# Fitting a nanobody to a phage protein

A phenylalanine in a loop is the landmark of this site on the target, a phage protein. Four side chains of the starting nanobody gather around it.

Target sequence: MELKDFTEKEQEQINQGLSTAEISDKEAAKKILALVPEEWIKRIPFFVRGHATTKTVERVAKQYPELYAVAKQQGELPDKEREELRVIMTSIFEEKMNKHKIK

Starting nanobody: EVQLLESGGGEVQPGGSLRLSCAASGFTFSDSDMSWYRQAPGKQREWVSTIDTLGLIDYAESVKGRFTISRDNAKNTLYLQMSSLRAEDTAVYYCAKGSPTGYATPEAYVAYWGQGTLVTVKP

A model of the two together, with the target as the first chain:
């Protein structure tokens, strides 16, 4: 595998001695969903929970692509981005529970 | 091809314990919600417990505090530890693989069923 087989961003990271590895979208979603209290997620019926949580993370990825890119990095979320994502996720879950009258 | 093979059923006295296992193959186990269902003689199949891909767990009220669901993604195996068994727990227990798409009902949620393992709680 040669350097040219990597994207331009990855080539810059390799030239700087940085890791080019990203975690999967599924692993990034787990990282982001961990920011919401489990009790809030459990209020979603189990048979629709996967769909609902997937849609929520897709919304975050679309609306906040730079924050999502940080979540795709290996390791723990840095404190600032963790708090920003936590606020965003809390707001989305509160909106969904109010709209669907989930208790 | 998706296969779900339950084991661990048998006869037990009231208050006893059993551990059910479900060996899964033919799909990426860690990407699927996994459930246990049961069907008592003459009754409709009922949901018992689900463990999702996030590791979150839900139980039917009738089994809360007595049954524990778990999964081992490295071994592609789903478990149900049953304790404090009662006569009303007598049923064929089914392993079930969830669908990746959202559904409005628990029945539409299940994509594949196992063949079942019989649990009998004798007086």
């Amino acid at each position: 595998m040669e350097l040219k087989d990597f994207t331009e961003k990855e080539q810059e990271q390799i030239n700087q001695g940085l890791s080019t590895a990203e975690i999967s979208d599924k692993e990034a979603a787990k990282k982001i969903l961990a920011l919401v209290p489990e009790e809030w997620i459990k209020r979603i019926p189990f048979f629709v929970r996967g769909h609902a949580t997937t849609k929520t993370v897709e919304r975050v990825a679309k609306q906040y692509p730079e924050l999502y890119a940080v979540a795709k990095q290996q390791g723990e979320l840095p404190d600032k981005e963790r708090e920003e994502l936590r606020v965003i996720m809390t707001s989305i879950f509160e909106e969904k529970m109010n709209k669907h009258k989930i208790k | 091809e998706v296969q779900l093979l339950e084991s661990g059923g048998g006869e037990v006295q009231p208050g006893g314990s059993l551990r059910l296992s479900c060996a899964a193959s033919g799909f990426t186990f860690s990407d699927s919600d996994m459930s246990w269902y049961r069907q008592a003689p003459g009754k409709q199949r009922e949901w018992v417990s689900t463990i999702d891909t996030l590791g979150l767990i839900d139980y039917a009220e009738s089994v809360k505090g007595r049954f524990t669901i778990s999964r081992d993604n490295a071994k592609n195996t789903l478990y149900l530890q049953m304790s404090s068994l009662r006569a009303e727990d007598t049923a064929v227990y089914y392993c079930a693989k969830g669908s990746p798409t959202g559904y409005a009902t628990p029945e539409a949620y299940v994509a594949y069923w196992g063949q079942g393992t019989l649990v009998t709680v004798k007086p």

Numbering runs sequentially along each chain and follows no antibody scheme. All structures and effects on binding described here come from computational prediction, not from laboratory measurement.

That phenylalanine is target Phe46, met by binder Trp47 in the framework, Thr50 in the CDR2 binding loop, and Pro106 and Tyr109 in CDR3. Nearby target helices offer positive charges: Lys26 pairs with binder Asp31 in CDR1, and Arg49 with binder Asp52 and Asp58 in CDR2. Each round makes two swaps in the best binder so far, the incumbent.

## Round 1

What happens with G55N, at a CDR2 glycine with no steady target contact, and Y103Q, at a CDR3 tyrosine that grazes target Phe47 and Val48?

The modelled interface improves, and both swaps carry forward. Neither new residue holds a steady contact with the target, so the contacts do not explain the gain.

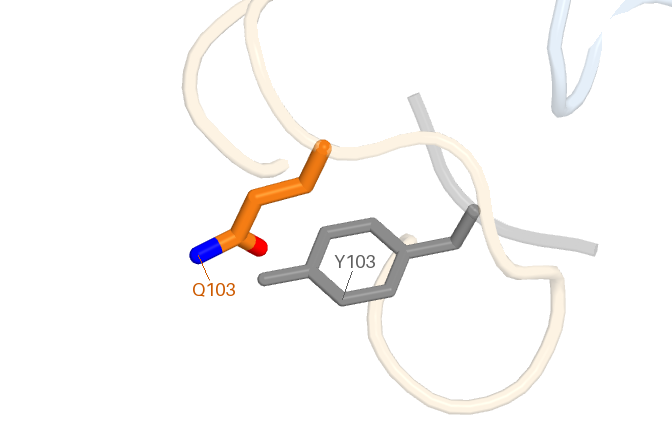
Y103Q, with the old binder laid onto the new pose, shows the old side chain in gray and the new in orange; target residues, blue in close-ups, are too distant to draw here. These views use one predicted model apiece and draw its polar contacts as dashes; some don't hold up in repeat predictions, and the text doesn't count them.

## Round 2

In CDR3, Gly102 brushes target His51 and Ala104 brushes target Val48. How does the loop take two prolines, G102P and A104P?

The pair is predicted to boost binding and joins the incumbent. Pro102 rests against target Val48 and His51, while Pro104 skims target Phe47. Proline restricts the backbone, so a stiffer loop may contribute alongside the added packing, though the two swaps cannot be credited separately.

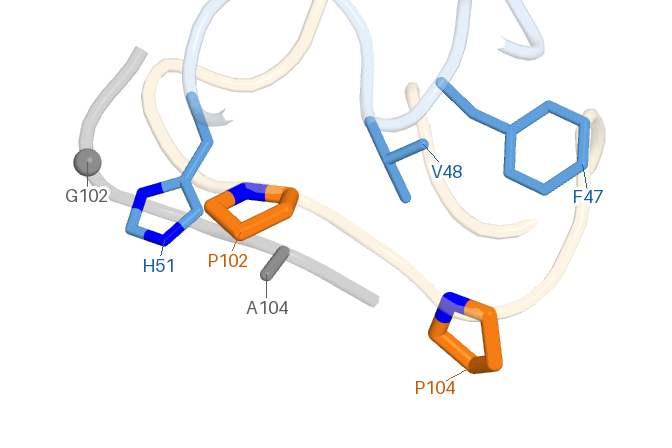
G102P and A104P beside target Phe47, Val48 and His51, with the old binder laid onto the new pose.

## Round 3

What if P102G restores glycine where proline meets target Val48 and His51, while T105S trims a CDR3 threonine that grazes target Phe47?

Predicted binding is reduced, and the incumbent stays. Gly102 only brushes target Phe47, Val48 and His51, and Ser105 keeps its light touch. Binder Leu54 also loses packing with target Ile41, and binder Asp58 with target Phe46, suggesting that CDR3 affects how CDR2 sits.

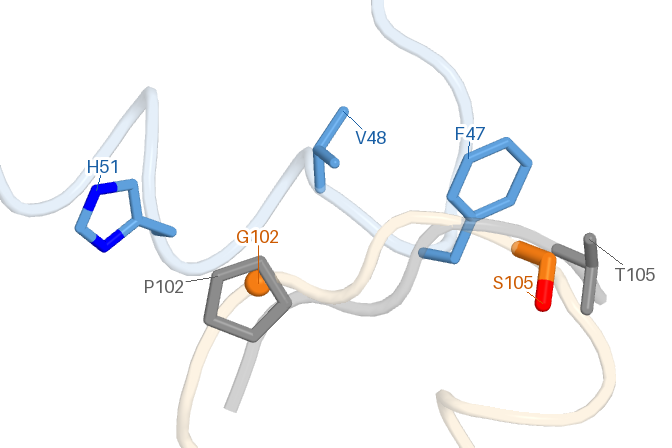
P102G and T105S near target Phe47, Val48 and His51.

## Round 4

Binder Asp31 forms a salt bridge with target Lys26, and binder Pro102 lies against target Val48 and His51. What follows from D31F with P102N?

The modelled interface deteriorates. Phe31 still leans on the lysine but cannot pair with its charge, and Asn102 meets target His51 and Thr54. The incumbent's backbone hydrogen bond from Gln103 to target Phe47 disappears, as does Pro106's packing with target Phe46. Either the missing charge or a shifted CDR3 could be responsible.

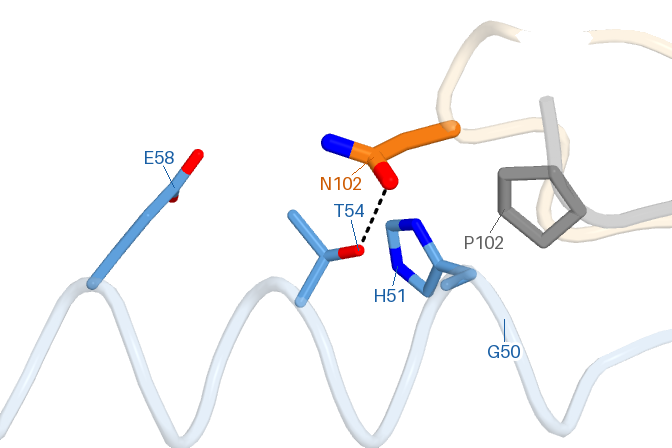
P102N among target Gly50, His51, Thr54 and Glu58, with the old binder laid onto the new pose.

## Round 5

How do Q103G and T105S fare, given that binder Gln103 bonds backbone to backbone with target Phe47 and Thr105 merely skims it?

Predicted binding is sharply reduced. Both contacts survive, but binder Leu54 and Asp58 lose their packing with target Ile41 and Phe46, respectively. Glycine may loosen the loop, yet round 3 shares both T105S and these losses, so the serine is also a suspect.

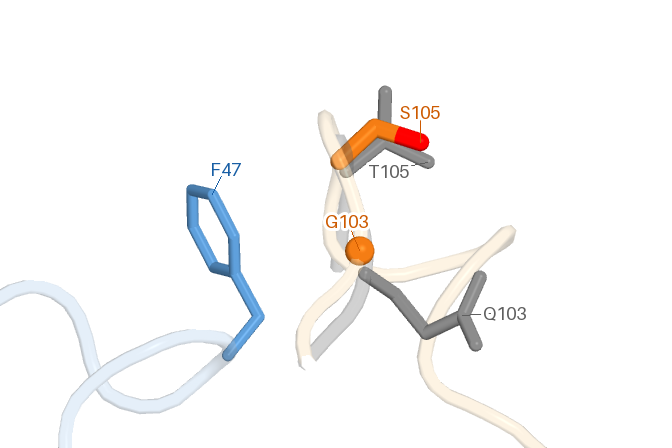
Q103G and T105S next to target Phe47.

## Round 6

Ser30 in CDR1 lightly touches target Lys30, as binder Pro104 does target Phe47. What do the larger hydrophobic side chains of S30M and P104L bring?

They are predicted to diminish binding greatly. Met30 only grazes target Glu27 and Lys30, Leu104 only grazes Phe47, and binder Asp58 loses its packing with target Phe46. The loop plausibly gives up proline's rigidity with little in return.

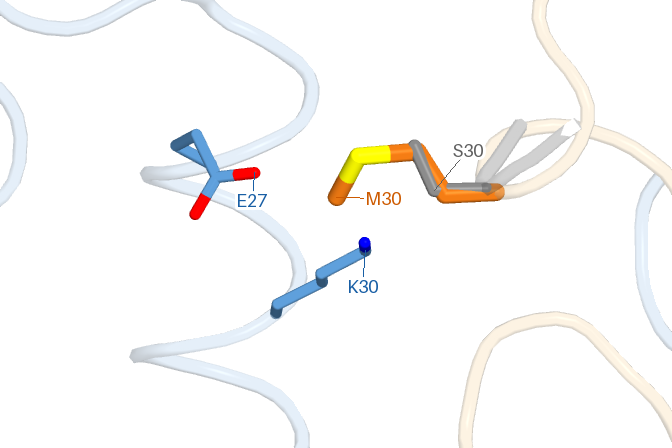
S30M near target Glu27 and Lys30.

## Round 7

Suppose that same serine, at the fringe of target Lys30, takes S30D, while E107L replaces a CDR3 glutamate with no steady target contact. Which way does the prediction move?

Predicted binding is improved, making this the new incumbent. Neither new residue contacts the target steadily, and binder Asp58 again loses its packing with target Phe46, so that contact appears dispensable. An acid near the target's lysines might help at a distance, but the contacts themselves offer no explanation.

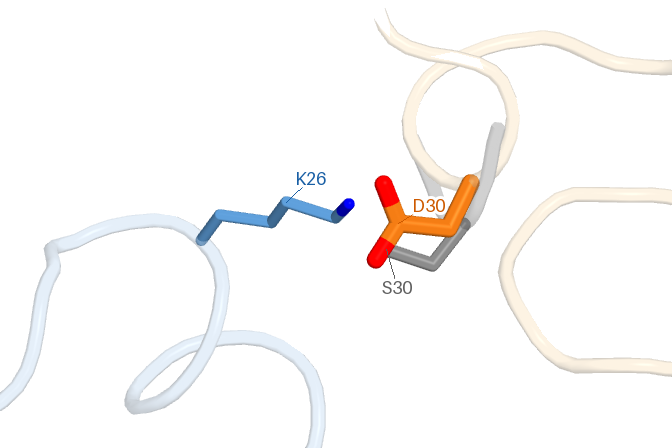
S30D with target Lys26.

## Round 8

Binder Pro102 sits against target Val48 and His51, with Pro104 at the edge of target Phe47. What comes of making both polar through P102S and P104E?

The modelled interface deteriorates, although Ser102 and Glu104 keep the same contacts. This hints that the prolines matter for loop shape, though the added charge could also play a part.

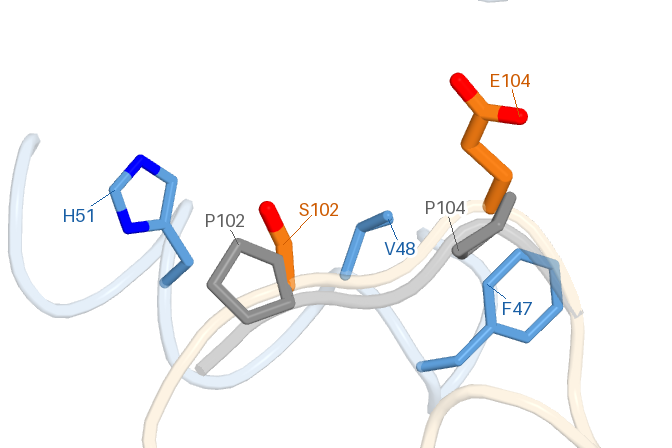
P102S and P104E beside target Phe47, Val48 and His51.

## Round 9

S35D puts an acid where a CDR1 serine brushes target Phe46, and D58E lengthens an acid paired with target Arg49. How does binding respond?

Predicted binding is reduced. Glu58 retains the salt bridge, and Asp35 still brushes the ring. A charge beside a hydrophobic group may be costly to shield from water, or the longer glutamate may fit less comfortably.

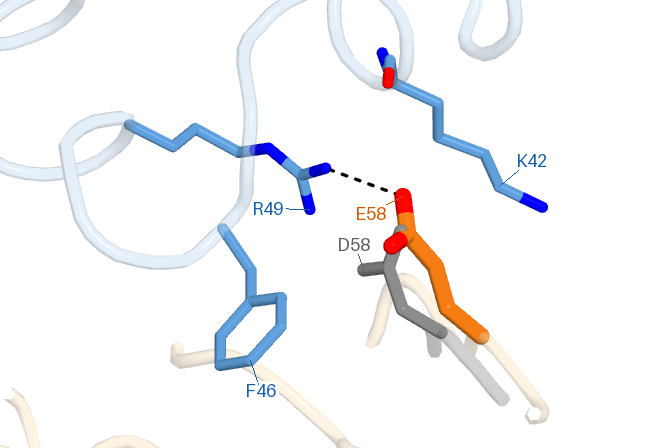
D58E among target Lys42, Phe46 and Arg49.

## Round 10

What about T53W, enlarging a CDR2 threonine that grazes target Lys30, together with D58Q, neutralizing a salt-bridge partner of target Arg49?

Predicted binding is essentially unchanged, so the incumbent stays. Trp53 spreads across target Lys26, Ala29, Lys30 and Leu33, while Gln58 hydrogen-bonds to the arginine. Binder Asp31 switches its salt bridge from target Lys26 to Lys30 and comes near the like charge of target Glu27. The added packing may be offset by less favorable electrostatics.

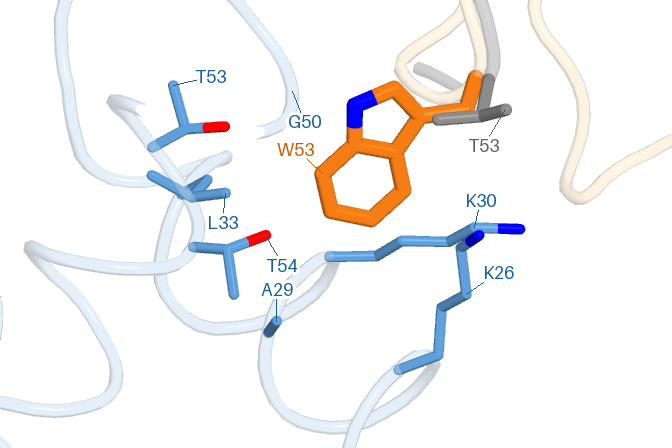
Binder swap T53W with target Lys26, Ala29, Lys30, Leu33, Gly50, Thr53 and Thr54.

## Round 11

D31R reverses the charge paired with target Lys26, and P102Y places an aromatic ring where proline meets target Val48 and His51. What is the result?

The modelled interface deteriorates badly. Both residues keep their packing partners, but Arg31 sets a positive charge beside the lysine, and binder Gln103 loses its backbone bond to target Phe47. Repulsion and an altered loop are both likely contributors.

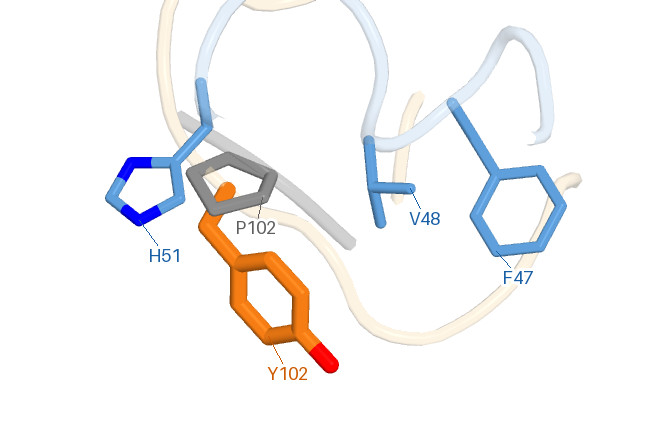
P102Y beside target Phe47, Val48 and His51.

## Round 12

Binder Thr50 presses against target Phe46, and binder Tyr109 against both Phe46 and Phe47. How does this cluster respond to the extra bulk of T50M and Y109W?

Predicted binding is greatly reduced. The new residues reach the same rings, but binder Asp52 loses its salt bridge to target Arg49. Larger side chains may nudge an already snug cluster out of alignment.

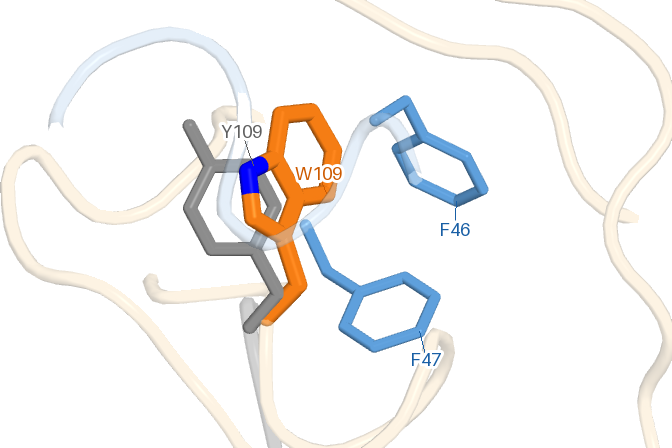
Y109W with target Phe46 and Phe47.

## Round 13

What if D58P puts proline in place of an acid paired with target Arg49, while P104S replaces the proline skimming target Phe47?

The combination is predicted to diminish binding severely. Ser104 keeps the light contact and Pro58 lies against target Phe46, but the salt bridge goes, along with binder Ile57's backbone hydrogen bond to target Lys42. Proline may distort this stretch of CDR2, while its removal may loosen CDR3.

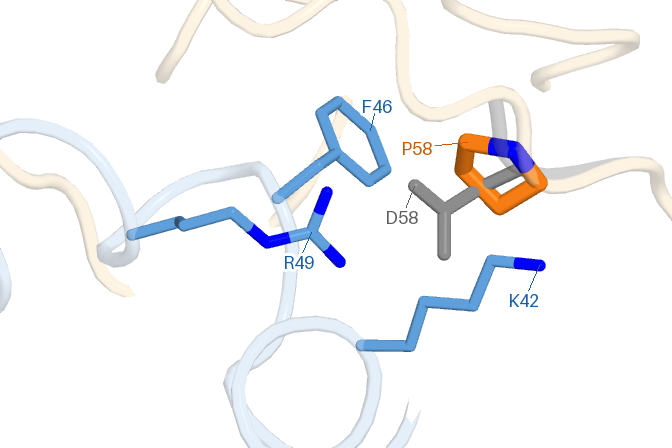
D58P among target Lys42, Phe46 and Arg49.

## Round 14

Binder Asp30 has no steady target contact, whereas Pro106 nestles against target Phe46 and Phe47. Where do D30R and P106I lead?

The modelled interface deteriorates markedly. Arg30 grazes target Glu27 and Lys30, and Ile106 meets both rings, but binder Gln103 loses its backbone bond to Phe47. Isoleucine may preserve hydrophobic contact without preserving loop shape, and arginine may be unwelcome near the target's lysines.

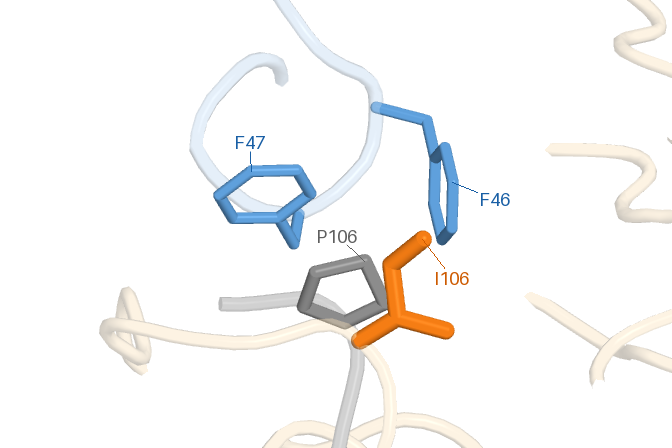
P106I beside target Phe46 and Phe47.

## Round 15

T50L changes the threonine against target Phe46, and D52N turns an acid paired with target Arg49 into an amide. What would you expect?

Predicted binding is reduced. Leu50 maintains the packing, but Asn52 scarcely reaches the arginine. The lost salt bridge is a likely cause, although extra bulk at position 50 may contribute here, as it may in round 12.

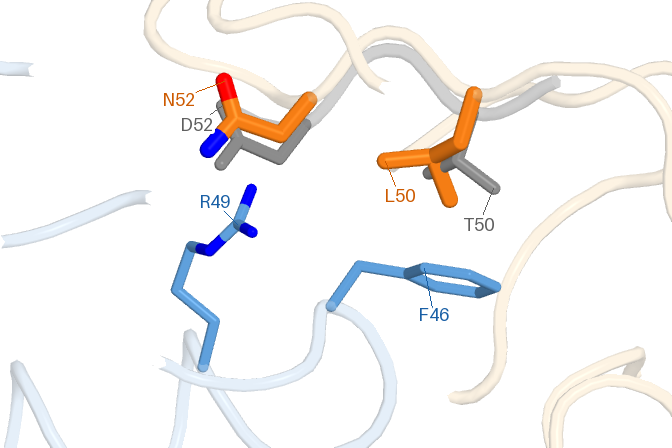
T50L and D52N with target Phe46 and Arg49.

## Round 16

In CDR2, Leu54 rests on target Lys30 and Leu33; in CDR3, Thr105 brushes target Phe47. What do L54I and T105W do?

They are predicted to diminish binding drastically. The binder can no longer be placed reliably, so there are no new contacts to interpret. Isoleucine's branch near the backbone might fit the helix poorly, or tryptophan might crowd CDR3.

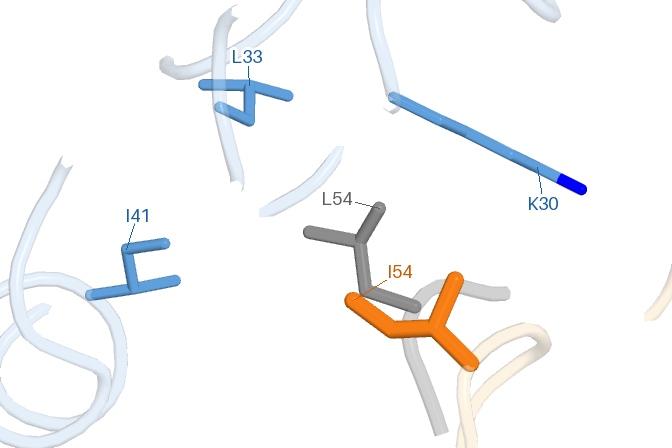
L54I near target Lys30, Leu33 and Ile41.

## Round 17

Binder Pro106 and Tyr109 both lie against target Phe46 and Phe47. How does the design fare with P106L and Y109E?

Predicted binding is steeply reduced, and no trustworthy arrangement of the complex emerges. Glutamate is presumably a poor substitute for an aromatic ring beside two phenylalanines, while leucine removes a backbone restraint.

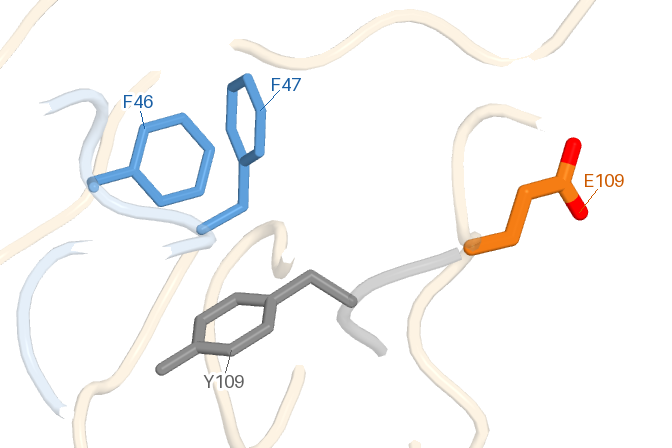
Y109E with target Phe46 and Phe47, the variant laid onto the earlier design's pose.

## Round 18

What happens when D52G removes a side chain paired with target Arg49 and Y109T shrinks one covering target Phe46 and Phe47?

The modelled interface deteriorates greatly, leaving the binder's position uncertain. Giving up a charge pair and aromatic packing together probably removes too much support around the target loop.

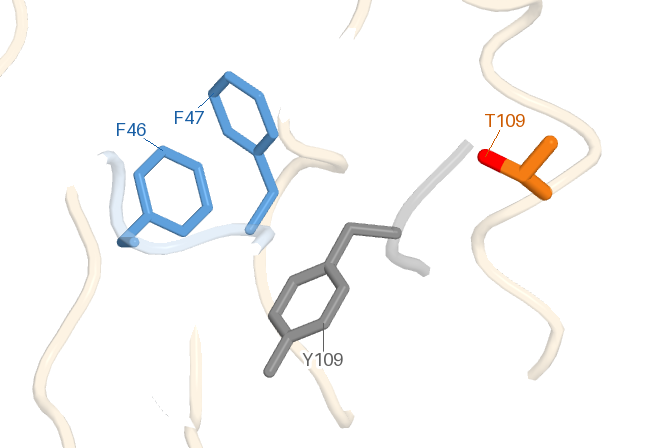
Y109T with target Phe46 and Phe47, the variant laid onto the earlier design's pose.

## What this target wants

The best design is the incumbent from round 7, carrying S30D, G55N, G102P, Y103Q, A104P and E107L. Its predicted binding is greatly improved over the start, and its interface is modelled with moderate confidence.

Final nanobody: EVQLLESGGGEVQPGGSLRLSCAASGFTFDDSDMSWYRQAPGKQREWVSTIDTLNLIDYAESVKGRFTISRDNAKNTLYLQMSSLRAEDTAVYYCAKGSPTPQPTPLAYVAYWGQGTLVTVKP

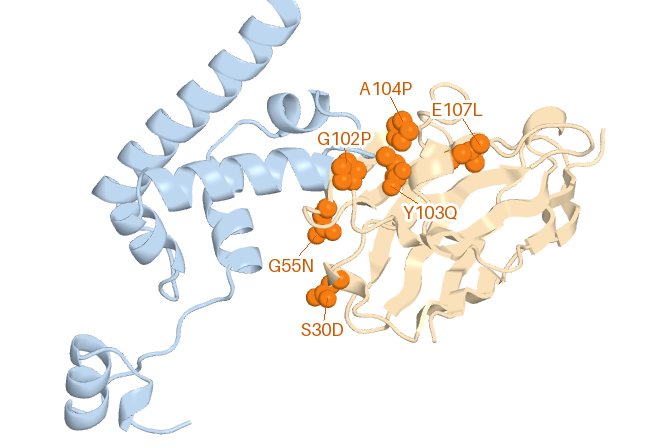
The whole final complex, with the target pale blue, the binder pale orange, and side chains that differ from the start as orange spheres.

The predictions favor a close-fitting cradle for the target's phenylalanines: binder Trp47 and Thr50 against Phe46, and Pro106 and Tyr109 against both rings. They also favor a proline-rich CDR3, with Pro102 on target Val48 and His51, Pro104 and Thr105 retained, and the Gln103 backbone bonded to target Phe47.

Along the helices, the favored binder offers acids to positive charges: Asp31 to target Lys26, and Asp52 and Asp58 to target Arg49. Glutamine at 58 is tolerated, at least alongside T53W. Leucines supply the packing, binder Leu54 on target Lys30 and Leu33, and binder Leu56 on target Glu38, Ile41 and Lys42. The backbone of binder Ile57 also bonds to that last lysine.

Because the swaps come in pairs, each warning is an inference. Still, the predictions favor binders that avoid positive charge at 30 and 31, proline at 58, extra bulk at 50, loss of the acid at 52, and replacement of Tyr109 or the CDR3 prolines.